# Designing a minibinder against a Shewanella lipoprotein

The chemical problem at this site is to cover nonpolar surface while accommodating the charged and polar groups that surround it. The target, a Shewanella protein annotated as "prokaryotic membrane lipoprotein lipid attachment site", presents aromatic and aliphatic side chains on its helices, interspersed with acids, bases and amides. The binder is a miniprotein of 69 residues. Every structure and every change in binding described here comes from computational prediction, and none is measured.

Target sequence: MMNINNFLSFTVLIATITACSPQTPEWVLYGNINGLNRQEWSGATNEQQLGTAAYWLLSFERKGWLDDPRLIKNDNFKPTAATLRNCINDYLSFSDEETNAIVDKCVQINRWSHLSK

Starting binder: SKEEFVKELKKFIKEFSEKNGDDYPIDSESDDPIDLAPILMKMGKKNPEKKEIFSEYLDELFYYIFEDN

Computed backbone of the complex, before any changes:
């Protein structure tokens, strides 16, 4: 007959399950998975902008719109997201368009996609 | 047309660079008009009083780029 003390390994099992969960890098978690509109982006911190840029790149990869999926792998991910963030900020200074249109243009400027429309 | 616009844009960049003594190298043999976009953005950042001109060129450039897709 098992008792409560024999099920303390249940806590270890839970910790094991948590350790096996998909690992979103911590810096991405500061972002908004749904993106930020122009007003929200302008009020966001650098870390929020960077994480949001990362989520946009992940969305492009999920849709098959990144020509080279290695752009968001390993040590490439943060620099690619930083490049996107910088391009968005630069483009915002010239345009009244919303961020969703600017992201598409920035992806083209950096030649990350030839199929996005 | 896209071809006429790209020709006009390359001419504008060359003339603007010469007038201002800046070096915005266009590879005159560049085959892809998207390469003009980072040049326009750099010019606009350096010349914020004229940013509307660069914005308009960027908008028209992307109109043609997305039209061809």
């Amino acid at each position: 007959m098992m008792n409560i003390n024999n099920f303390l390994s249940f806590t270890v099992l839970i910790a094991t399950i948590t350790a096996c969960s998909p690992q979103t890098p911590e810096w991405v978690l500061y972002g908004n998975i749904n993106g930020l509109n122009r007003q929200e982006w302008s009020g966001a911190t650098n870390e929020q902008q960077l994480g949001t840029a990362a989520y946009w790149l992940l969305s492009f990869e999920r849709k098959g719109w990144l020509d080279d999926p290695r752009l968001i792998k390993n040590d490439n991910f943060k620099p690619t997201a930083a490049t996107l963030r910088n391009c968005i900020n630069d483009y915002l200074s010239f345009s009244d368009e919303e961020t969703n249109a600017i992201v598409d243009k920035c992806v083209q400027i950096n030649r990350w996609s030839h199929l996005s429309k | 047309s896209k071809e006429e616009f790209v020709k006009e844009l390359k001419k504008f960049i060359k003339e603007f660079s010469e007038k201002n003594g800046d070096d915005y190298p266009i590879d005159s043999e560049s085959d892809d008009p998207i390469d003009l976009a980072p040049i326009l953005m750099k010019m606009g950042k350096k010349n914020p009083e004229k940013k509307e001109i660069f914005s308009e060129y960027l908008d028209e450039l992307f109109y043609y780029i997305f039209e061809d897709n």

Residues numbered above 69 belong to the target, and the others named here belong to the binder. In the starting model, the binder's helices 2 and 3 cover the target's Y91, F94 and I109, flanked by salt bridges to D90 and R111. Each candidate is compared with the parent sequence, the best design so far, which changes only when a candidate improves on it.

## The contact faces of helices 2 and 3

The first candidate carries A37K/F66E, and predicted affinity decreases sharply. In the parent sequence, A37 of helix 2 rests on the target's I109, while F66 of helix 3 lies across D104, K105 and Q108. The variant yields no reliable bound structure. Putting charges in place of nonpolar contacts is a plausible cause, but the two swaps cannot be separated.

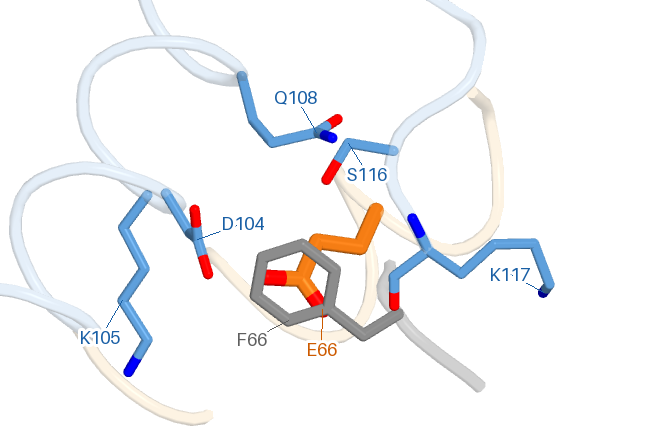
F66E beside the target's D104, K105 and Q108, with the old side chain in gray, the new one in orange and target residues in blue. Here and below, any dashes link polar atoms that lie close in one sampled model; only those that persist from model to model count as bonds in the text.

## The rim around the target's F94

With G44R in helix 2, predicted affinity decreases. Glycine only grazes the target's F94, whereas arginine lies against S93 and F94 and hydrogen bonds to the backbone and side chain of S93. The binder shifts, however: its F62 leaves K105 and meets F94, and its S55 loses a hydrogen bond to the F94 backbone. The new contacts seem not to repay this rearrangement.

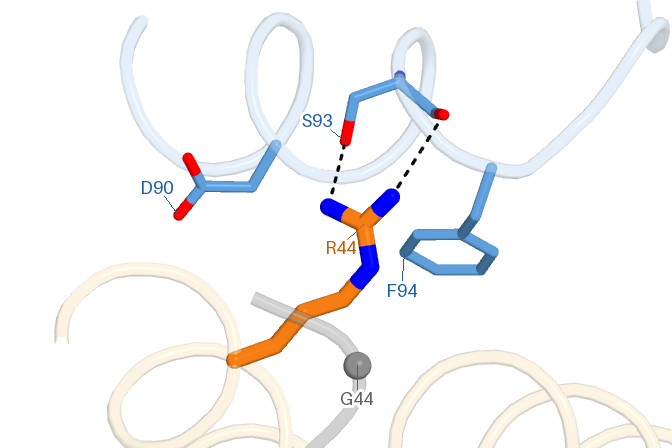
G44R with the target's D90, S93 and F94.

K51E, in helix 3, decreases predicted affinity. Lysine and glutamate both lie against the target's F94, so the contacts do not explain the difference. One possibility is that a negative charge is less welcome on a face that already carries D90 and E97.

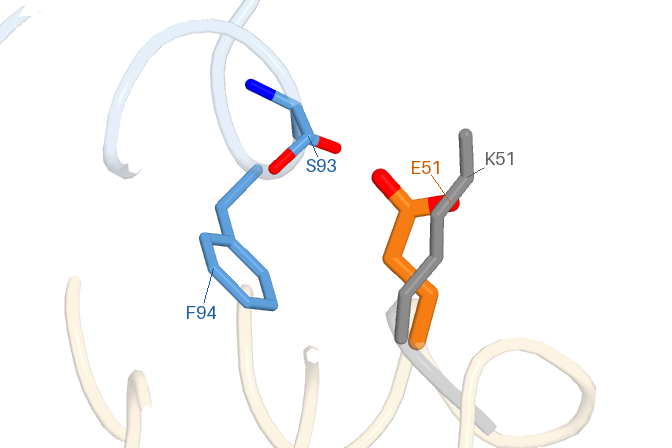
K51E with the target's S93 and F94.

S55N leaves predicted affinity essentially unchanged, and the parent sequence is kept. Serine in helix 3 touches the target's F94 and hydrogen bonds to its backbone, while asparagine gives up these contacts and rests on S95. The hydrogen bond appears dispensable, or else the new contact offsets its loss.

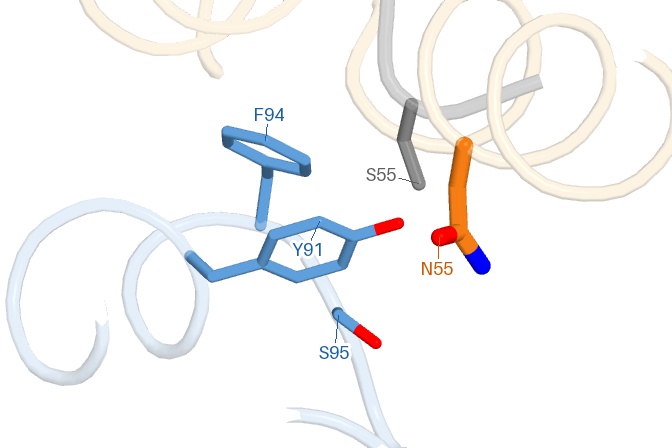
S55N with the target's Y91, F94 and S95.

## Helix 2 and the central patch

Predicted affinity decreases with I34M. Isoleucine, early in helix 2, sits against the target's Q108 and I109, and methionine keeps those partners while also reaching R111. The added reach brings no benefit, perhaps because a flexible chain costs more to order than a compact, branched one.

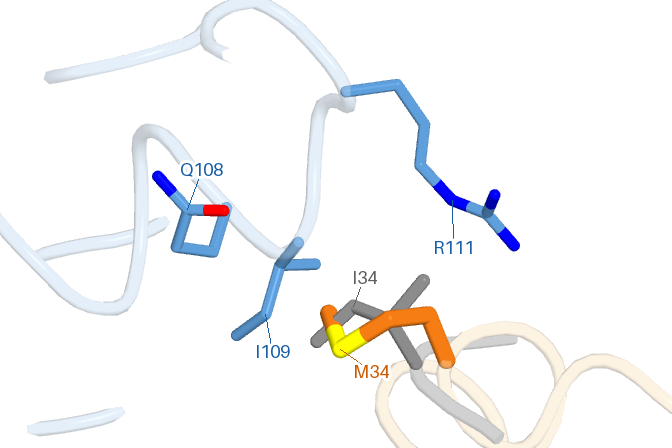
I34M with the target's Q108, I109 and R111.

The swap M41L has no appreciable effect on predicted affinity and is not adopted. Methionine in helix 2 spans the target's D90, Y91 and F94, while leucine touches only the aromatic residues. This suggests that covering the rings matters more here than touching the acid.

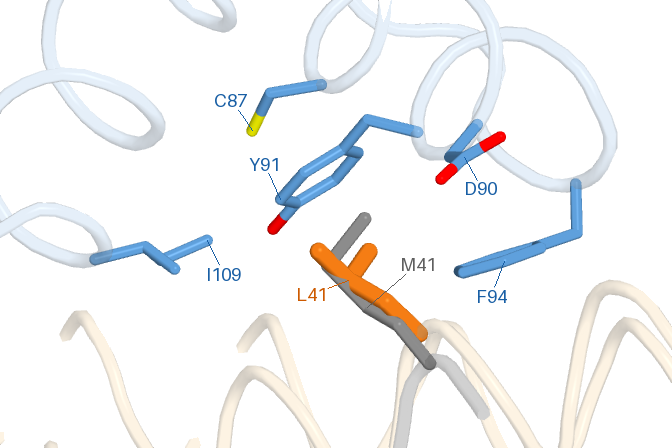
M41L with the target's D90, Y91 and F94.

For M41R/F62M, the decrease in predicted affinity is large. The parent's M41 covers the target's Y91 and F94, and its F62, in helix 3, fits among Y91, K105 and I109. With a charge at one position and no ring at the other, no dependable complex is modelled. Either swap could disrupt this largely nonpolar centre.

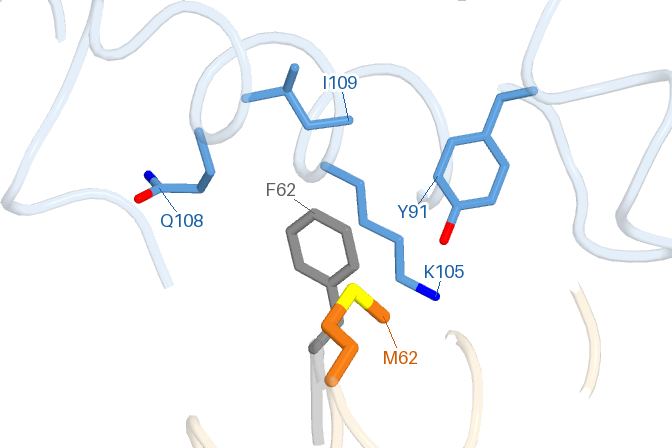
F62M laid onto the parent's pose, with the target's Y91, K105, Q108 and I109.

I34F brings a steep decrease in predicted affinity. Phenylalanine retains the contact with the target's Q108 but loses I109. Elsewhere in the binder, P38 parts from I109, F62 parts from Y91, and S55 loses its hydrogen bond to F94. The rigid ring is probably too bulky to let the neighbouring residues settle.

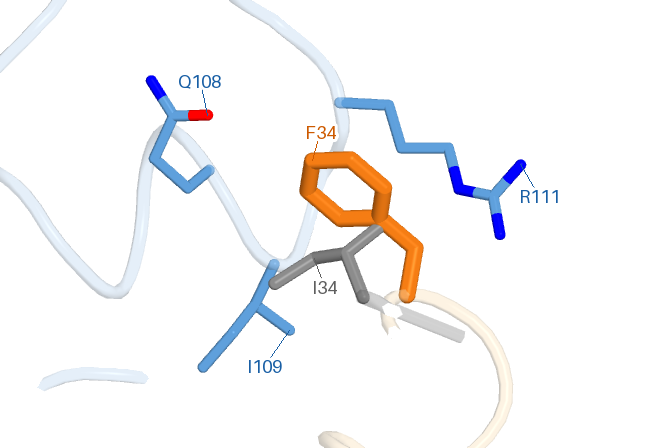
I34F with the target's Q108, I109 and R111.

With I34N/M41V, predicted affinity increases, and this candidate becomes the parent sequence. Asparagine trades the isoleucine's contact with I109 for hydrogen bonds to the backbone and side chain of the target's Q108, and it also touches R111. Valine keeps all of the methionine's partners. The binder's F62 and I65 now meet Q108, although F62 loses Y91 and S55 loses its hydrogen bond to F94. Pairing amide with amide is an attractive explanation, but the gain belongs to the swaps jointly.

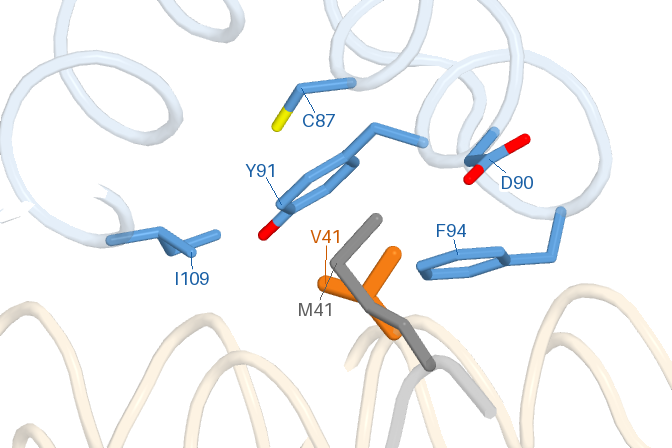
M41V with the target's D90, Y91, F94 and I109.

## Helix 3 and its neighbours

D32N/F62L decreases predicted affinity markedly. In the parent, D32, in the loop before helix 2, forms a salt bridge with the target's R111, and F62 lies against K105, Q108 and I109. The candidate neutralizes the acid and removes the ring, and its placement on the target becomes uncertain. This comparison cannot apportion the loss.

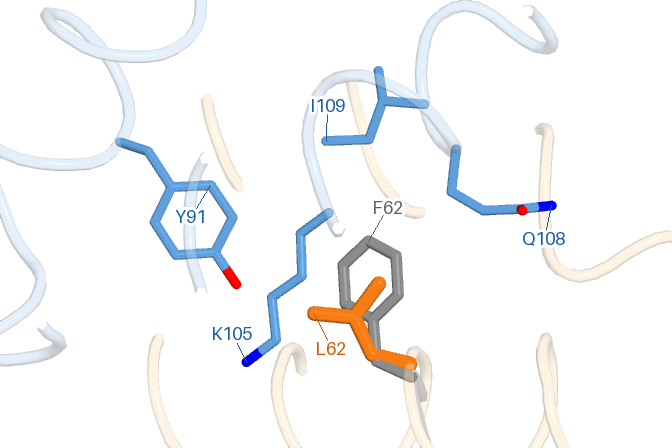
F62L laid onto the parent's pose, with the target's Y91, K105, Q108 and I109.

L58A increases predicted affinity and joins the parent sequence. Leucine in helix 3 presses on the target's Y91 and F94, which alanine scarcely reaches, yet the binder's F62 regains its contact with Y91. The smaller side chain may let the helix seat its aromatic residue more favourably.

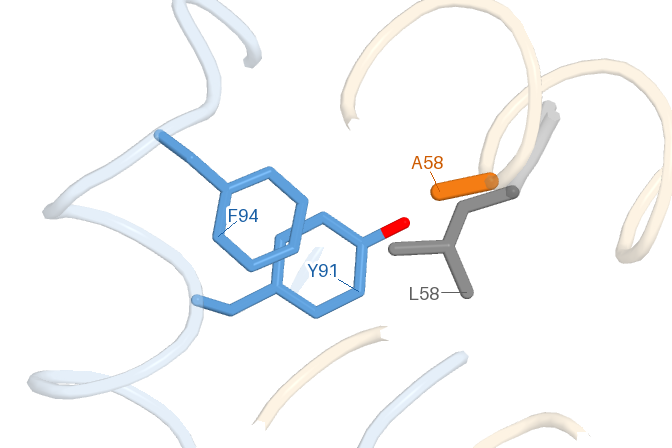
L58A with the target's Y91 and F94.

The next candidate, F62L/F66Q, shows a large decrease in predicted affinity. The parent's phenylalanines sit a helical turn apart, F62 on the target's Y91, K105, Q108 and I109, and F66 on D104, K105 and Q108. Without them, no credible binding mode emerges. Flat rings can cover the methylene groups of lysine and glutamine, which the replacements may do less well.

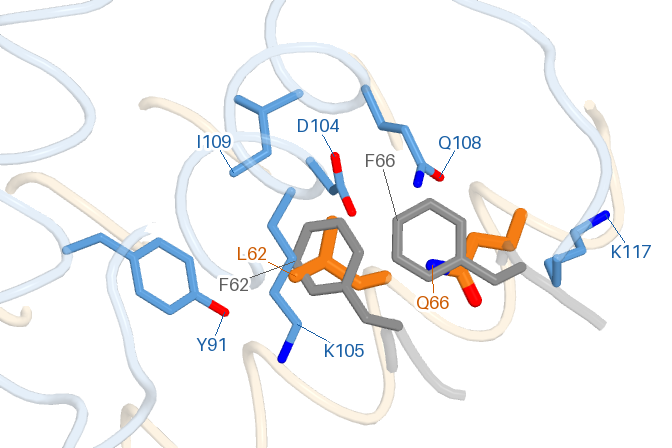
F62L/F66Q with the target's Y91, D104, K105, Q108 and I109.

Under N34I/A58L, predicted affinity decreases strongly. Both swaps restore starting residues: isoleucine returns to the target's I109 but cannot hydrogen bond to Q108, and leucine again presses on Y91 and F94. The binder's F62 loses Y91, and I65 loses Q108. The result is consistent with a preference for N34 and A58 together, since valine remains at position 41 and does not sustain the gains alone.

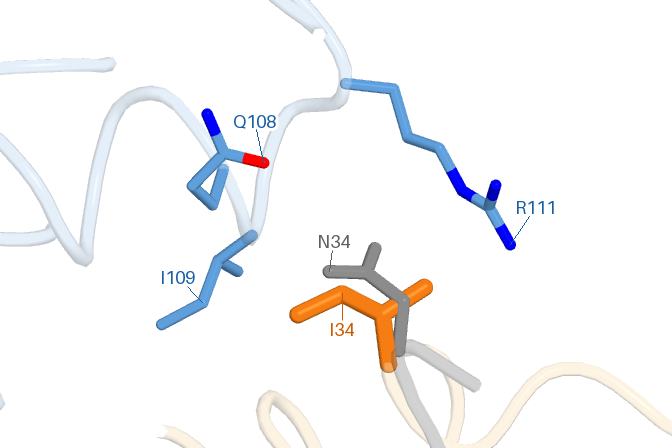
N34I with the target's Q108, I109 and R111.

G44R/F66R produces a pronounced decrease in predicted affinity. The parent's G44 just brushes the target's S93 and F94, and F66 covers D104, K105 and Q108. With both arginines, the model cannot place the binder reliably. G44R alone was less damaging in an earlier parent, so F66R probably contributes, perhaps by bringing a positive charge beside K105.

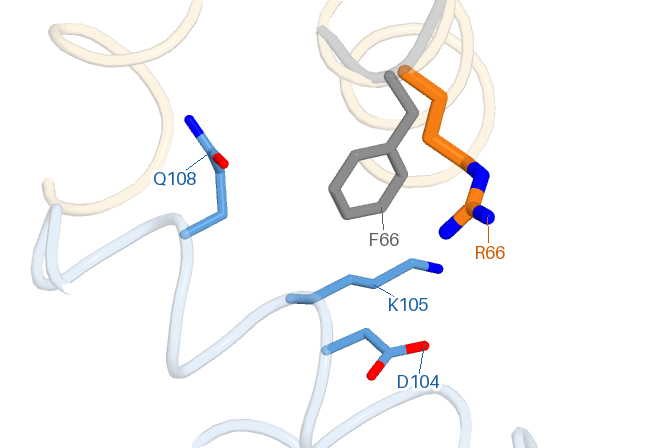
F66R laid onto the parent's pose, with the target's D104, K105 and Q108.

Predicted affinity decreases greatly with N34D/F62Q. Aspartate lacks the side-chain donor that N34 can offer the target's Q108, and glutamine puts a polar group where F62 meets Y91 and I109. No trustworthy complex results, leaving the share of each swap unknown.

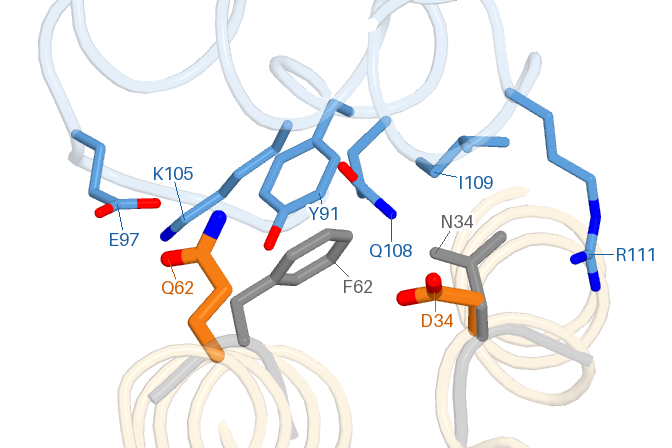
N34D/F62Q laid onto the parent's pose, with the target's Y91, K105, Q108, I109 and R111.

F62L on its own decreases predicted affinity drastically. The phenylalanine links the target's Y91, K105, Q108 and I109, and with leucine there is no well-defined bound arrangement. Hydrophobicity alone is thus insufficient, and the ring's size and flatness probably matter. This swap could account for the losses in both earlier pairs containing it, so those say little about D32N or F66Q.

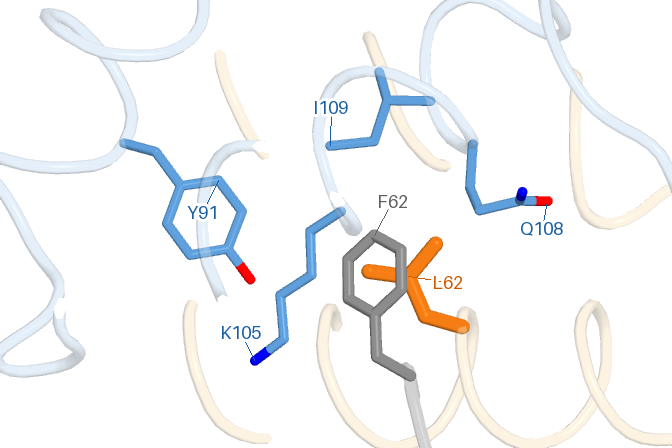
F62L with the target's Y91, K105, Q108 and I109.

## The edges at the target's D90 and L115

With K45A/N69Q, predicted affinity increases, and both swaps pass into the parent sequence. Alanine in helix 2 still touches the target's D90 but gives up the lysine's salt bridge. At the binder's C terminus, asparagine touched L115, whereas the longer glutamine also reaches S116 and hydrogen bonds to Q108. The binder's S55 and A58 settle against F94, while D59 loses a salt bridge to K105. Exposed salt bridges often contribute little, which may explain why their loss is tolerated, though neither swap can be credited separately.

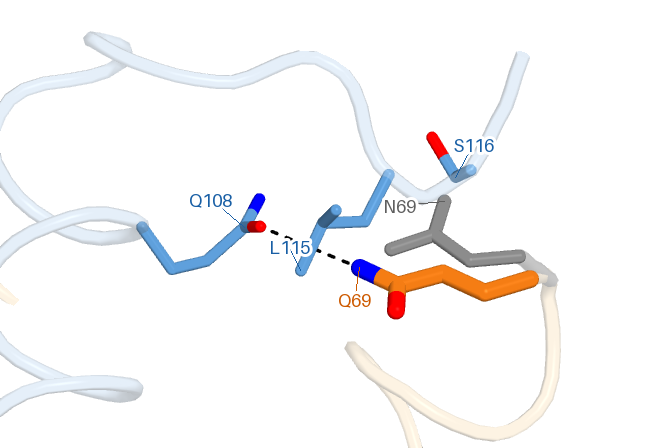
N69Q with the target's Q108, L115 and S116.

A45L causes a large decrease in predicted affinity, and alanine is retained. Leucine touches the target's D90 as alanine does, but the binder's V41 loses that residue, and the distant N34 loses its hydrogen bonds to Q108. A new contact between F66 and D104 does not compensate. Because the longer lysine was accommodated earlier, the likely difficulty is branched, nonpolar bulk beside the acid, which may displace helix 2.

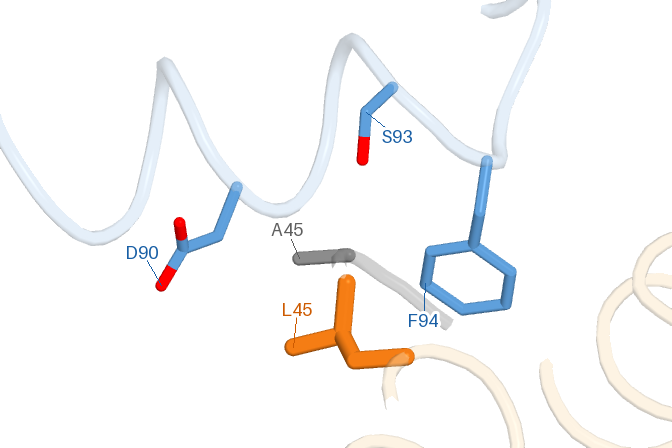
A45L with the target's D90, S93 and F94.

## What the site asks of a binder

The best design carries I34N/M41V/K45A/L58A/N69Q. Its modelled interface is confident, and its predicted affinity is far higher than that of the starting binder.

Final binder: SKEEFVKELKKFIKEFSEKNGDDYPIDSESDDPNDLAPILVKMGAKNPEKKEIFSEYADELFYYIFEDQ

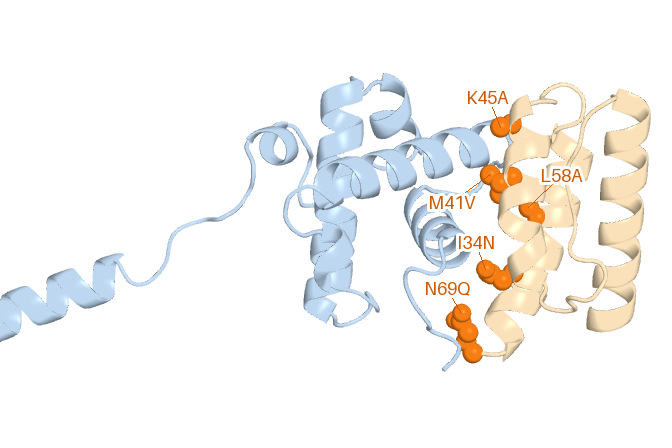
The whole final complex, with the target in pale blue, the binder in pale orange and the side chains that differ from the start as orange spheres.

The predictions favor a nonpolar centre built around the binder's F62, whose ring meets the target's Y91, K105, Q108 and I109. F66 appears to extend this cover, although it is never swapped alone. Around these rings, the favored side chains are modest in size: A37 and P38 on I109, an aliphatic residue such as valine at position 41 over Y91 and F94, alanine at 58, glycine at 44, and alanine at 45 beside D90. The binder's K51, F54 and S55 complete the surround of F94, with position 55 also tolerating asparagine.

At the polar edge, the predictions favor amides at binder positions 34 and 69 that hydrogen bond to the target's Q108, though each was introduced with a second swap. The binder's D32 and D35 pair with R111 in the final model, but their individual value is untested. The predictions disfavor losing the ring at 62, placing methionine or phenylalanine at 34, adding arginine at 44 or leucine at 45 or 58, and reversing the charge at 51. On this surface, an extra contact seems worthwhile only if it leaves the central packing and the hydrogen bonds to Q108 undisturbed.